# Nanobody swaps against an alphaproteobacterial response regulatory domain

An aspartate in a target loop offered the nanobody both a negative charge and a surface to rest against. The target was a response regulatory domain-containing protein from Alphaproteobacteria. All structures and binding effects here came from computational prediction, and none was measured.

Target sequence: MVSRLLPMRPHRARIVLVEDNDAVRQSLTILLRTRGYAVEQYRHGIELLNNRVLPEADCLLIDYKMPLINGIELLDRLRKNGFTIPALLITGVVSTTLTARALSCGFVQVIEKPDLDASLIEHIERLVESAGK

Starting nanobody: QVQLQESGGGLVQAGGSLRLSCAASGITISKNDMAWYRQTPGKQRERIAIILSNGLTNYVDSVKGRFTISRDDAKNTMYLQMNSLIPEDTAVYYCNLREANPYRARRFWGRGTQVTVSS

Predicted complex (target, then binder):
């Protein structure tokens, strides 16, 4: 049984990050990779929609305020295309209205950008720590 | 309990064909995303083919046109038809199911089946 002797996978999980701000995108990527996650970055939500099949991912991390298509609209279109991967919304400004819209669209949680530390990692861990390793 | 069991691996000469099977129990494959991964020693697993719950399929470039993923919902079994095999296809092949759940990322893996392509 050769498979039991081979490495399974080095990363904790795979994250797709959609964030148009270069500095924020790079900071988040470093944070996540330092914690053992694989990160595939997208600057534009439209690029992700043009894929016929989502890239390999266990969790989507999507910025709300982006040109052309906001994060809530992006997830809505992804869900209509059959993508059911859990998603977290990141935003610079949180409001009751935005949070309600995000959750009704299927986001698991809305995370304010200044609080992108252990709280973000804890949410991701809960979403991706599952059976079947 | 969810279980995935691969079969159909083995030794084959270059240019030959194999069909891998992945039988699932404890979960319905037609409502979830299924994929084939492969791994060579010292490298990370790579996803080579995926079939979504809605039937959409995708392949990495190195297998496109040679490999076909499919499923038989009545048998709860996924397949990988592998044609025109080359030595670079030598790897352990793993069946993967990702639960189609928007609120959590659950994955299940089979034990793997060895495919060896001789030159």
């Amino acid at each position: 049984m050769v498979s039991r002797l081979l490495p399974m996978r080095p990363h904790r999980a795979r994250i797709v990050l959609v964030e148009d701000n270069d500095a924020v995108r790079q900071s988040l990527t470093i944070l996540l990779r330092t914690r053992g996650y694989a990160v595939e970055q997208y600057r534009h939500g439209i690029e992700l929609l043009n894929n016929r099949v989502l890239p390999e991912a266990d969790c989507l991390l999507i910025d709300y305020k982006m040109p052309l298509i906001n994060g809530i609209e992006l997830l809505d279109r992804l869900r209509k295309n059959g993508f059911t991967i859990p998603a977290l919304l990141i935003t610079g400004v949180v409001s009751t209205t935005l949070t309600a819209r995000a959750l009704s669209c299927g986001f698991v949680q809305v995370i304010e950008k200044p609080d992108l530390d252990a709280s973000l990692i804890e949410h991701i861990e809960r979403l991706v720590e599952s059976a079947g390793k | 309990q969810v279980q995935l069991q691969e079969s159909g691996g083995g030794l084959v000469q270059a240019g030959g064909s194999l069909r891998l099977s992945c039988a699932a129990s404890g979960i319905t494959i037609s409502k979830n995303d299924m994929a084939w991964y492969r791994q060579t020693p010292g490298k990370q697993r790579e996803r080579i083919a995926i079939i979504l719950s809605n039937g959409l399929t995708n392949y990495v470039d190195s297998v496109k046109g040679r490999f076909t993923i499919s499923r038989d919902d009545a048998k709860n079994t996924m397949y990988l038809q592998m044609n025109s095999l080359i030595p670079e296809d030598t790897a352990v092949y793993y069946c993967n199911l990702r639960e189609a759940n928007p609120y959590r990322a659950r994955r299940f893996w089979g034990r793997g089946t060895q495919v060896t392509v001789s030159s």

That aspartate, Asp58, formed a salt bridge with Arg107 in the nanobody's CDR3 loop. Nearby, the nanobody's framework residues Tyr37 and Arg47 met target Glu56. Numbering runs sequentially along each chain, not by an antibody scheme. Each round altered the current lead, the best nanobody so far, and swaps were discarded unless noted.

## Round 1: N58S and R106I

Asn58 in CDR2 rested on target Val53, and Arg106 in CDR3 grazed target Ser130. The modelled interface improved, and both swaps were kept. Ser58 lightly touched target Arg52, Val53 and Leu54, while Ile106 brushed target Ala131. These faint contacts did not explain the gain.

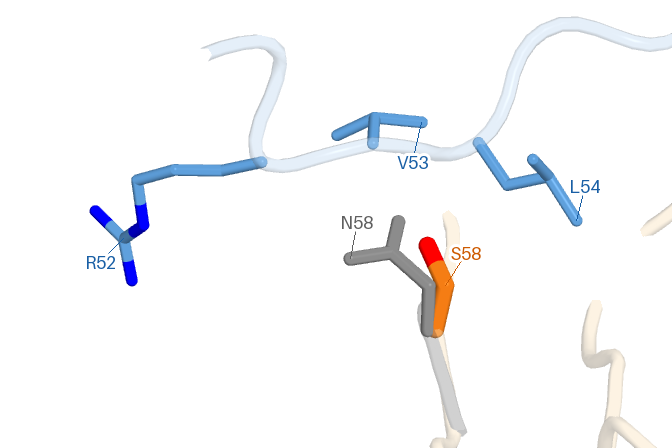
N58S beside target Arg52, Val53 and Leu54, with the old side chain gray, the new one orange and the target blue. Dashes in these pictures mark polar contacts in a single prediction; only those that persist from model to model count as bonds in the text.

## Round 2: S58E and N101S

Ser58 lay loosely against target residues 52–54, and CDR3's Asn101 skimmed target Thr84 and Pro86. Predicted affinity fell. Glu58 settled on target Val53, and Ser101 stayed peripheral. CDR3 gained backbone hydrogen bonds to target Glu129, but the nanobody's Arg47 and Leu52 lost their hold on target Leu54, possibly the costlier change.

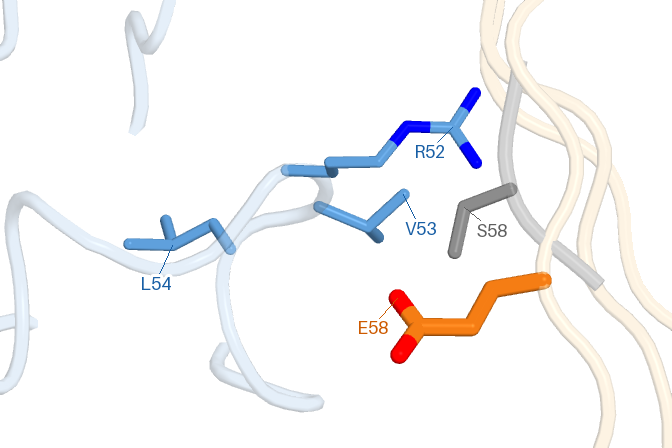
S58E beside target Arg52, Val53 and Leu54.

## Round 3: S58G and R104E

These swaps replaced Ser58, near target Val53, and CDR3's Arg104, which grazed target Pro86 and Leu127. The variant scored far below the lead and could not be placed reliably. Added flexibility from glycine or the charge reversal may have been responsible.

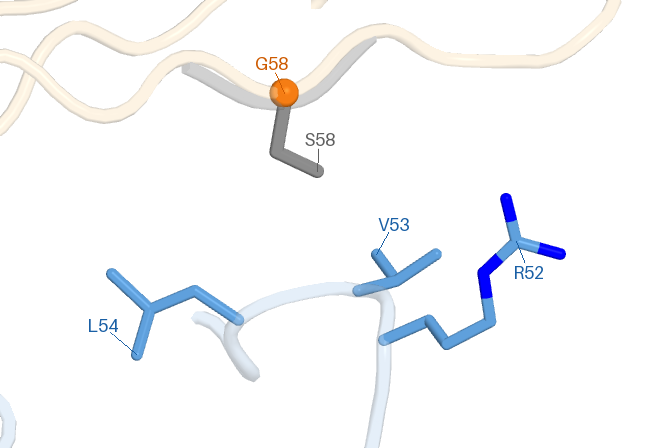
S58G overlaid on the lead's pose, with target Arg52, Val53 and Leu54.

## Round 4: L52I and R98K

Leu52 in CDR2 leaned on target Leu54, and Arg98 in CDR3 on target Ile85. The pair was predicted to diminish binding sharply, leaving no dependable pose. Both swaps preserved chemical class, suggesting that exact shape mattered at one position or both.

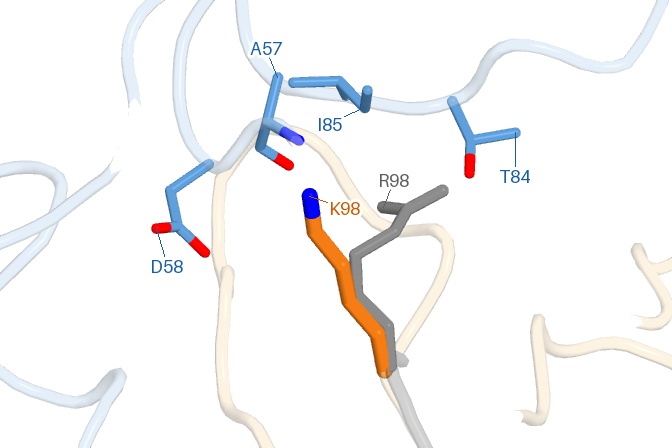
R98K overlaid on the lead's pose, with target Ala57, Asp58, Thr84 and Ile85.

## Round 5: A105K and R107I

In CDR3, Ala105 sat against target Asp58 and Val128 and shared a backbone hydrogen bond with target Leu127. Arg107 paired with Asp58, though near the like charge of target Arg9. Predicted affinity fell steeply, and the binding mode became uncertain. Isoleucine could not form the salt bridge, and lysine may have crowded alanine's niche.

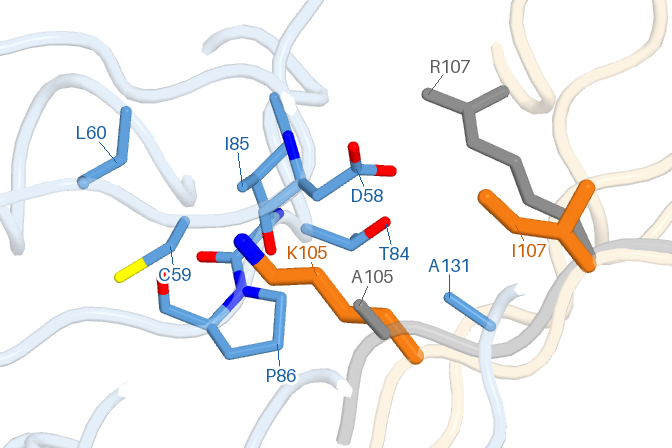
A105K and R107I overlaid on the lead's pose, with target Asp58, Ile85 and Pro86.

## Round 6: P102F and Y103I

At the CDR3 tip, Pro102 skirted target residues including Pro86 and Ala87, while Tyr103 lay on target Val108. The modelled interface deteriorated badly, with no trustworthy pose. Losing either proline's rigidity or tyrosine's flat ring could have unsettled the tip.

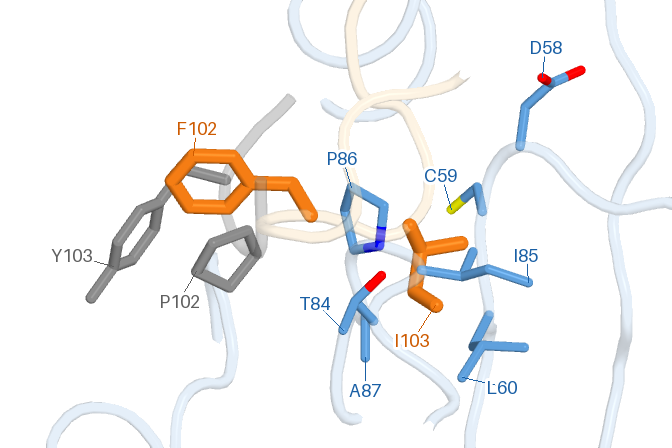
P102F and Y103I overlaid on the lead's pose, with target Thr84, Pro86 and Ala87.

## Round 7: S58V and F108P

Ser58 brushed the target loop around Val53, whereas Phe108 in CDR3 had no lasting contact. This design was predicted to bind far more weakly, in no well-defined orientation. Proline may have distorted the base of CDR3, although valine could also have contributed.

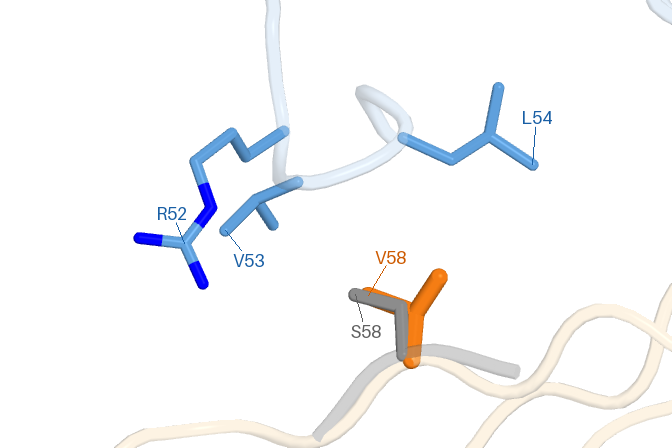
S58V overlaid on the lead's pose, with target Arg52, Val53 and Leu54.

## Round 8: Y103P and R107D

Tyr103 covered target Val108, and Arg107 bridged to target Asp58. The result scored far below the lead and lacked a credible pose. An aspartate at 107 would be expected to repel Asp58, and proline removed the aromatic ring.

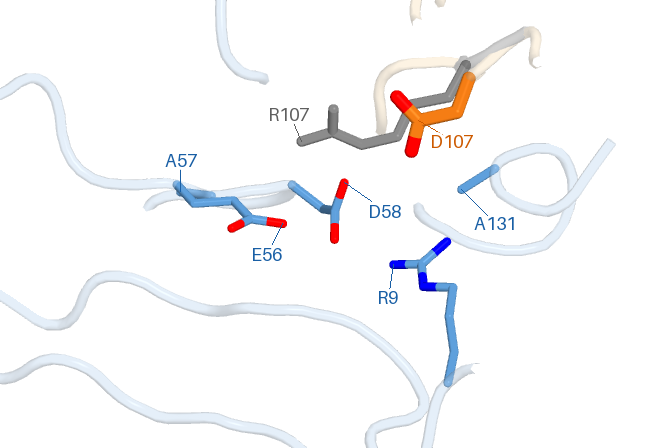
R107D overlaid on the lead's pose, with target Arg9, Glu56 and Asp58.

## Round 9: A100G and R107S

Ala100 in CDR3 rested on target Thr84, and Arg107 was the charged partner of target Asp58. Predicted affinity dropped heavily, and no reliable complex emerged. Serine could not replace the salt bridge, while glycine may have loosened the loop.

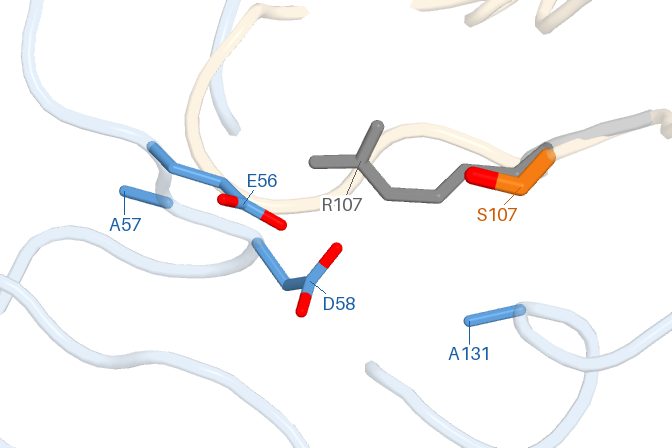
R107S overlaid on the lead's pose, with target Glu56, Ala57 and Asp58.

## Round 10: L56M and R104K

Leu56 in CDR2 made no consistent contact, and Arg104 grazed target Pro86 and Leu127. Together the swaps were predicted to boost binding, and both were carried forward. Met56 just reached target Leu54 and Asn81, and Lys104 added a light touch on target Arg126. Framework Gln44 gained a hydrogen bond to the backbone of target Arg9. Methionine's flexible reach may have helped, but neither swap was tested alone.

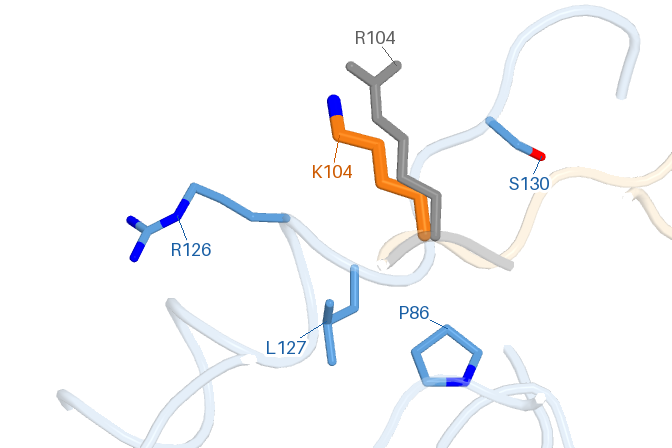
R104K beside target Pro86, Arg126 and Leu127.

## Round 11: Y59F and A105I

Tyr59 in CDR2 skimmed target Val53, while Ala105 abutted target Asp58 and bonded to target Leu127 through the backbone. The modelled interface deteriorated markedly, and its geometry became unreliable. Isoleucine may have been too bulky and nonpolar beside Asp58, though the lost tyrosine hydroxyl could also have mattered.

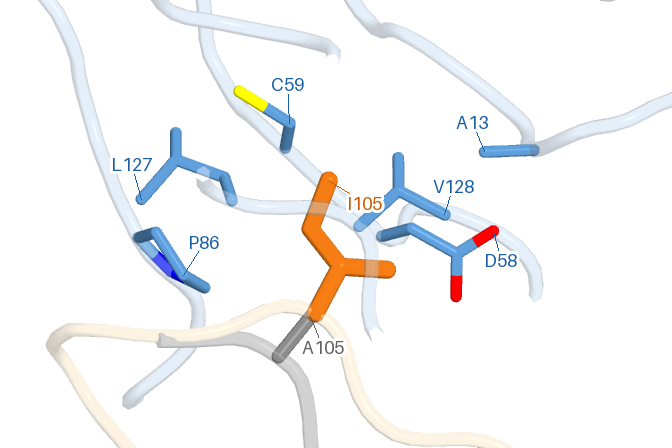
A105I beside target Asp58, Pro86, Leu127 and Val128.

## Round 12: R98K and I106V

Arg98 hydrogen-bonded to target Thr84 and lay against target Ile85, while Ile106 brushed target Ser130 and Ala131. The variant scored far below the lead. Lys98 bonded to the backbone of target Ala57 instead, and the nanobody's residues 104–106 made new contacts with target Glu129. These apparently did not offset losing arginine's hold on Thr84 and Ile85.

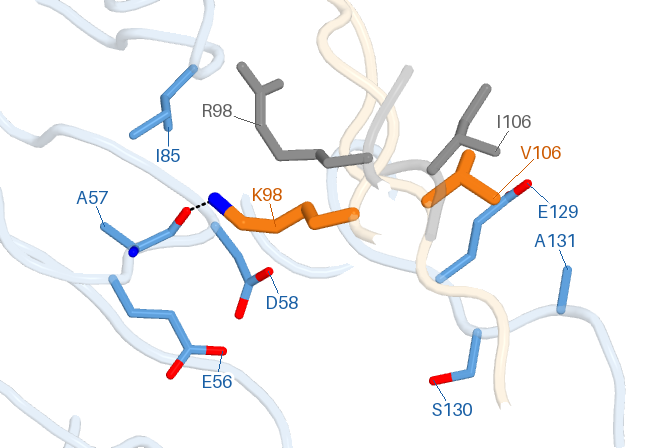
R98K and I106V beside target Ala57, Ile85 and Glu129.

## Round 13: D33R and R107N

Asp33 in CDR1 lay at the edge of target Thr84. Arg107 engaged both target Asp58 and the backbone of target Ala57. Much weaker binding was predicted, without a convincing pose. Asparagine probably lacked the necessary reach and charge, although the charge reversal at 33 clouded the interpretation.

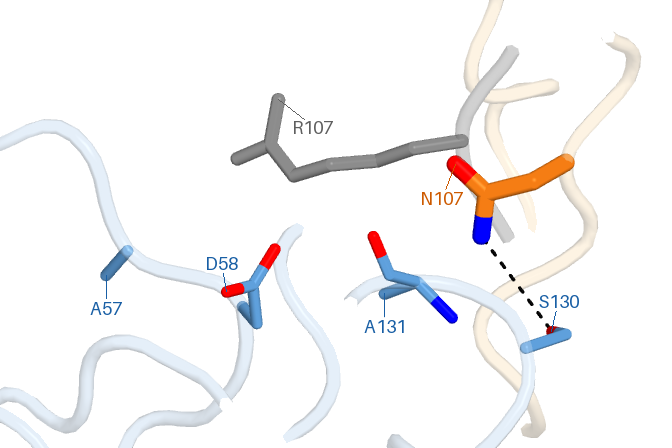
R107N beside target Ala57, Asp58, Ser130 and Ala131.

## Round 14: K104Q

Lys104 only lightly touched target Pro86, Arg126 and Leu127. With this single swap, predicted affinity fell sharply and the pose became uncertain. The sparse contacts offered no explanation, but tolerance of arginine and lysine, and not glutamine, suggested a need for positive charge.

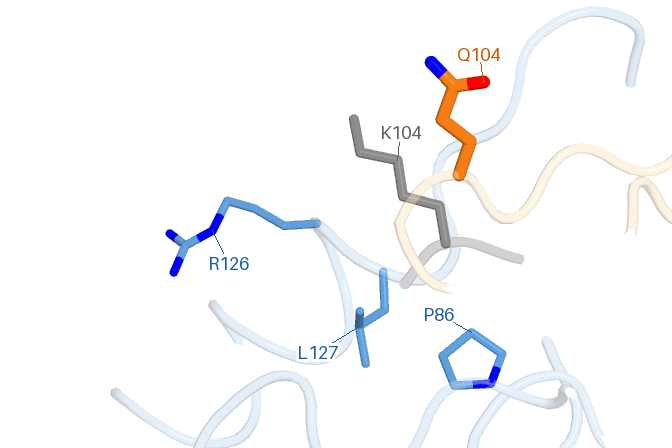
K104Q overlaid on the lead's pose, with target Pro86, Arg126 and Leu127.

## Round 15: K104W and A105I

Lys104 bordered target Arg126, and Ala105 sat between target Asp58 and Leu127. The swaps were predicted to diminish binding greatly, and no dependable arrangement was found. Lost charge at 104 or added bulk at either position could account for this.

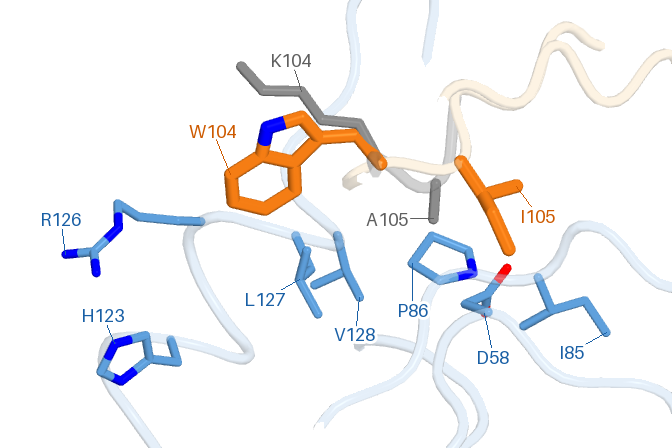
K104W and A105I overlaid on the lead's pose, with target Asp58, Arg126 and Leu127.

## Round 16: A105T

Ala105 touched target Asp58 and shared a backbone hydrogen bond with target Leu127. The variant was predicted to bind more tightly and became the current lead. Thr105 kept those contacts and added hydrogen bonds to the backbones of target Asp58 and Glu129, although the nanobody's Ala100 eased away from target Thr84. Threonine probably fitted because it is compact and offers a hydroxyl, unlike isoleucine or lysine.

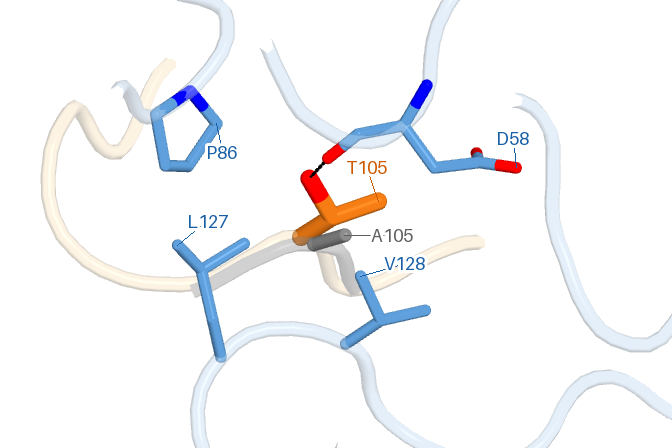
A105T beside target Asp58, Pro86, Leu127 and Val128.

## Round 17: A100L

Ala100 now only grazed target Thr84. The modelled interface deteriorated severely, and the nanobody could no longer be placed with confidence. Leucine may have crowded the target or reshaped CDR3.

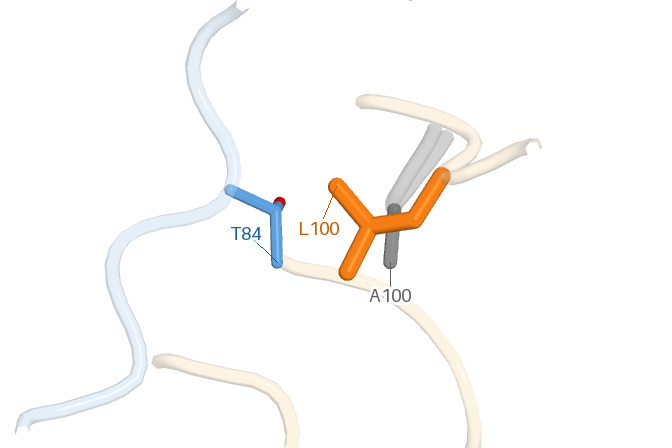
A100L overlaid on the lead's pose, with target Thr84.

## The final design and what the target favors

The best design came from round 16 and carried L56M, N58S, R104K, A105T and R106I. It scored far above the start, with a confidently modelled interface.

Final nanobody: QVQLQESGGGLVQAGGSLRLSCAASGITISKNDMAWYRQTPGKQRERIAIILSNGMTSYVDSVKGRFTISRDDAKNTMYLQMNSLIPEDTAVYYCNLREANPYKTIRFWGRGTQVTVSS

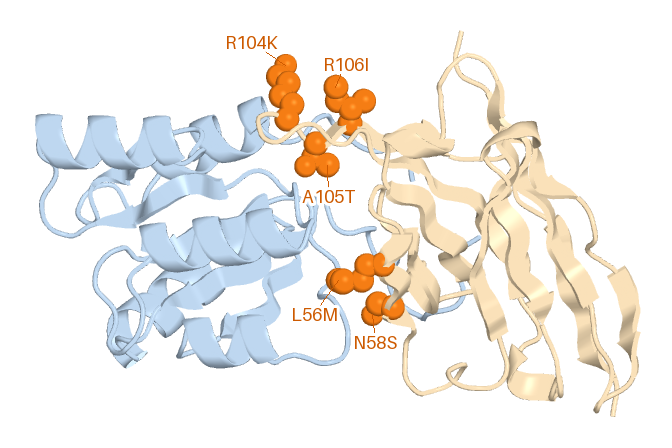
The final complex, with the target pale blue, the nanobody pale orange and the changed side chains as orange spheres.

The predictions favored a CDR3 built around target Asp58, with arginine at 107 for the salt bridge and a small, hydrogen-bonding threonine at 105. They also favored arginine at 98 against target Thr84 and Ile85, tyrosine at 103 on target Val108, a positive charge at 104 and alanine at 100. Support was most direct at 100, 104 and 105, where single swaps were tested.

In CDR2, the preferred arrangement gathered Leu52, Met56 and a small polar Ser58 around target Leu54. Framework Tyr37 and Arg47 held target Glu56, and Gln44 reached target Arg9 and His11, though these framework residues were never varied.

The predictions argued against removing the charge at 104 or placing leucine at 100. Less directly, because the swaps came in pairs, they also disfavored replacing Arg107, substituting lysine for Arg98, putting large side chains at 105 and introducing new prolines into CDR3.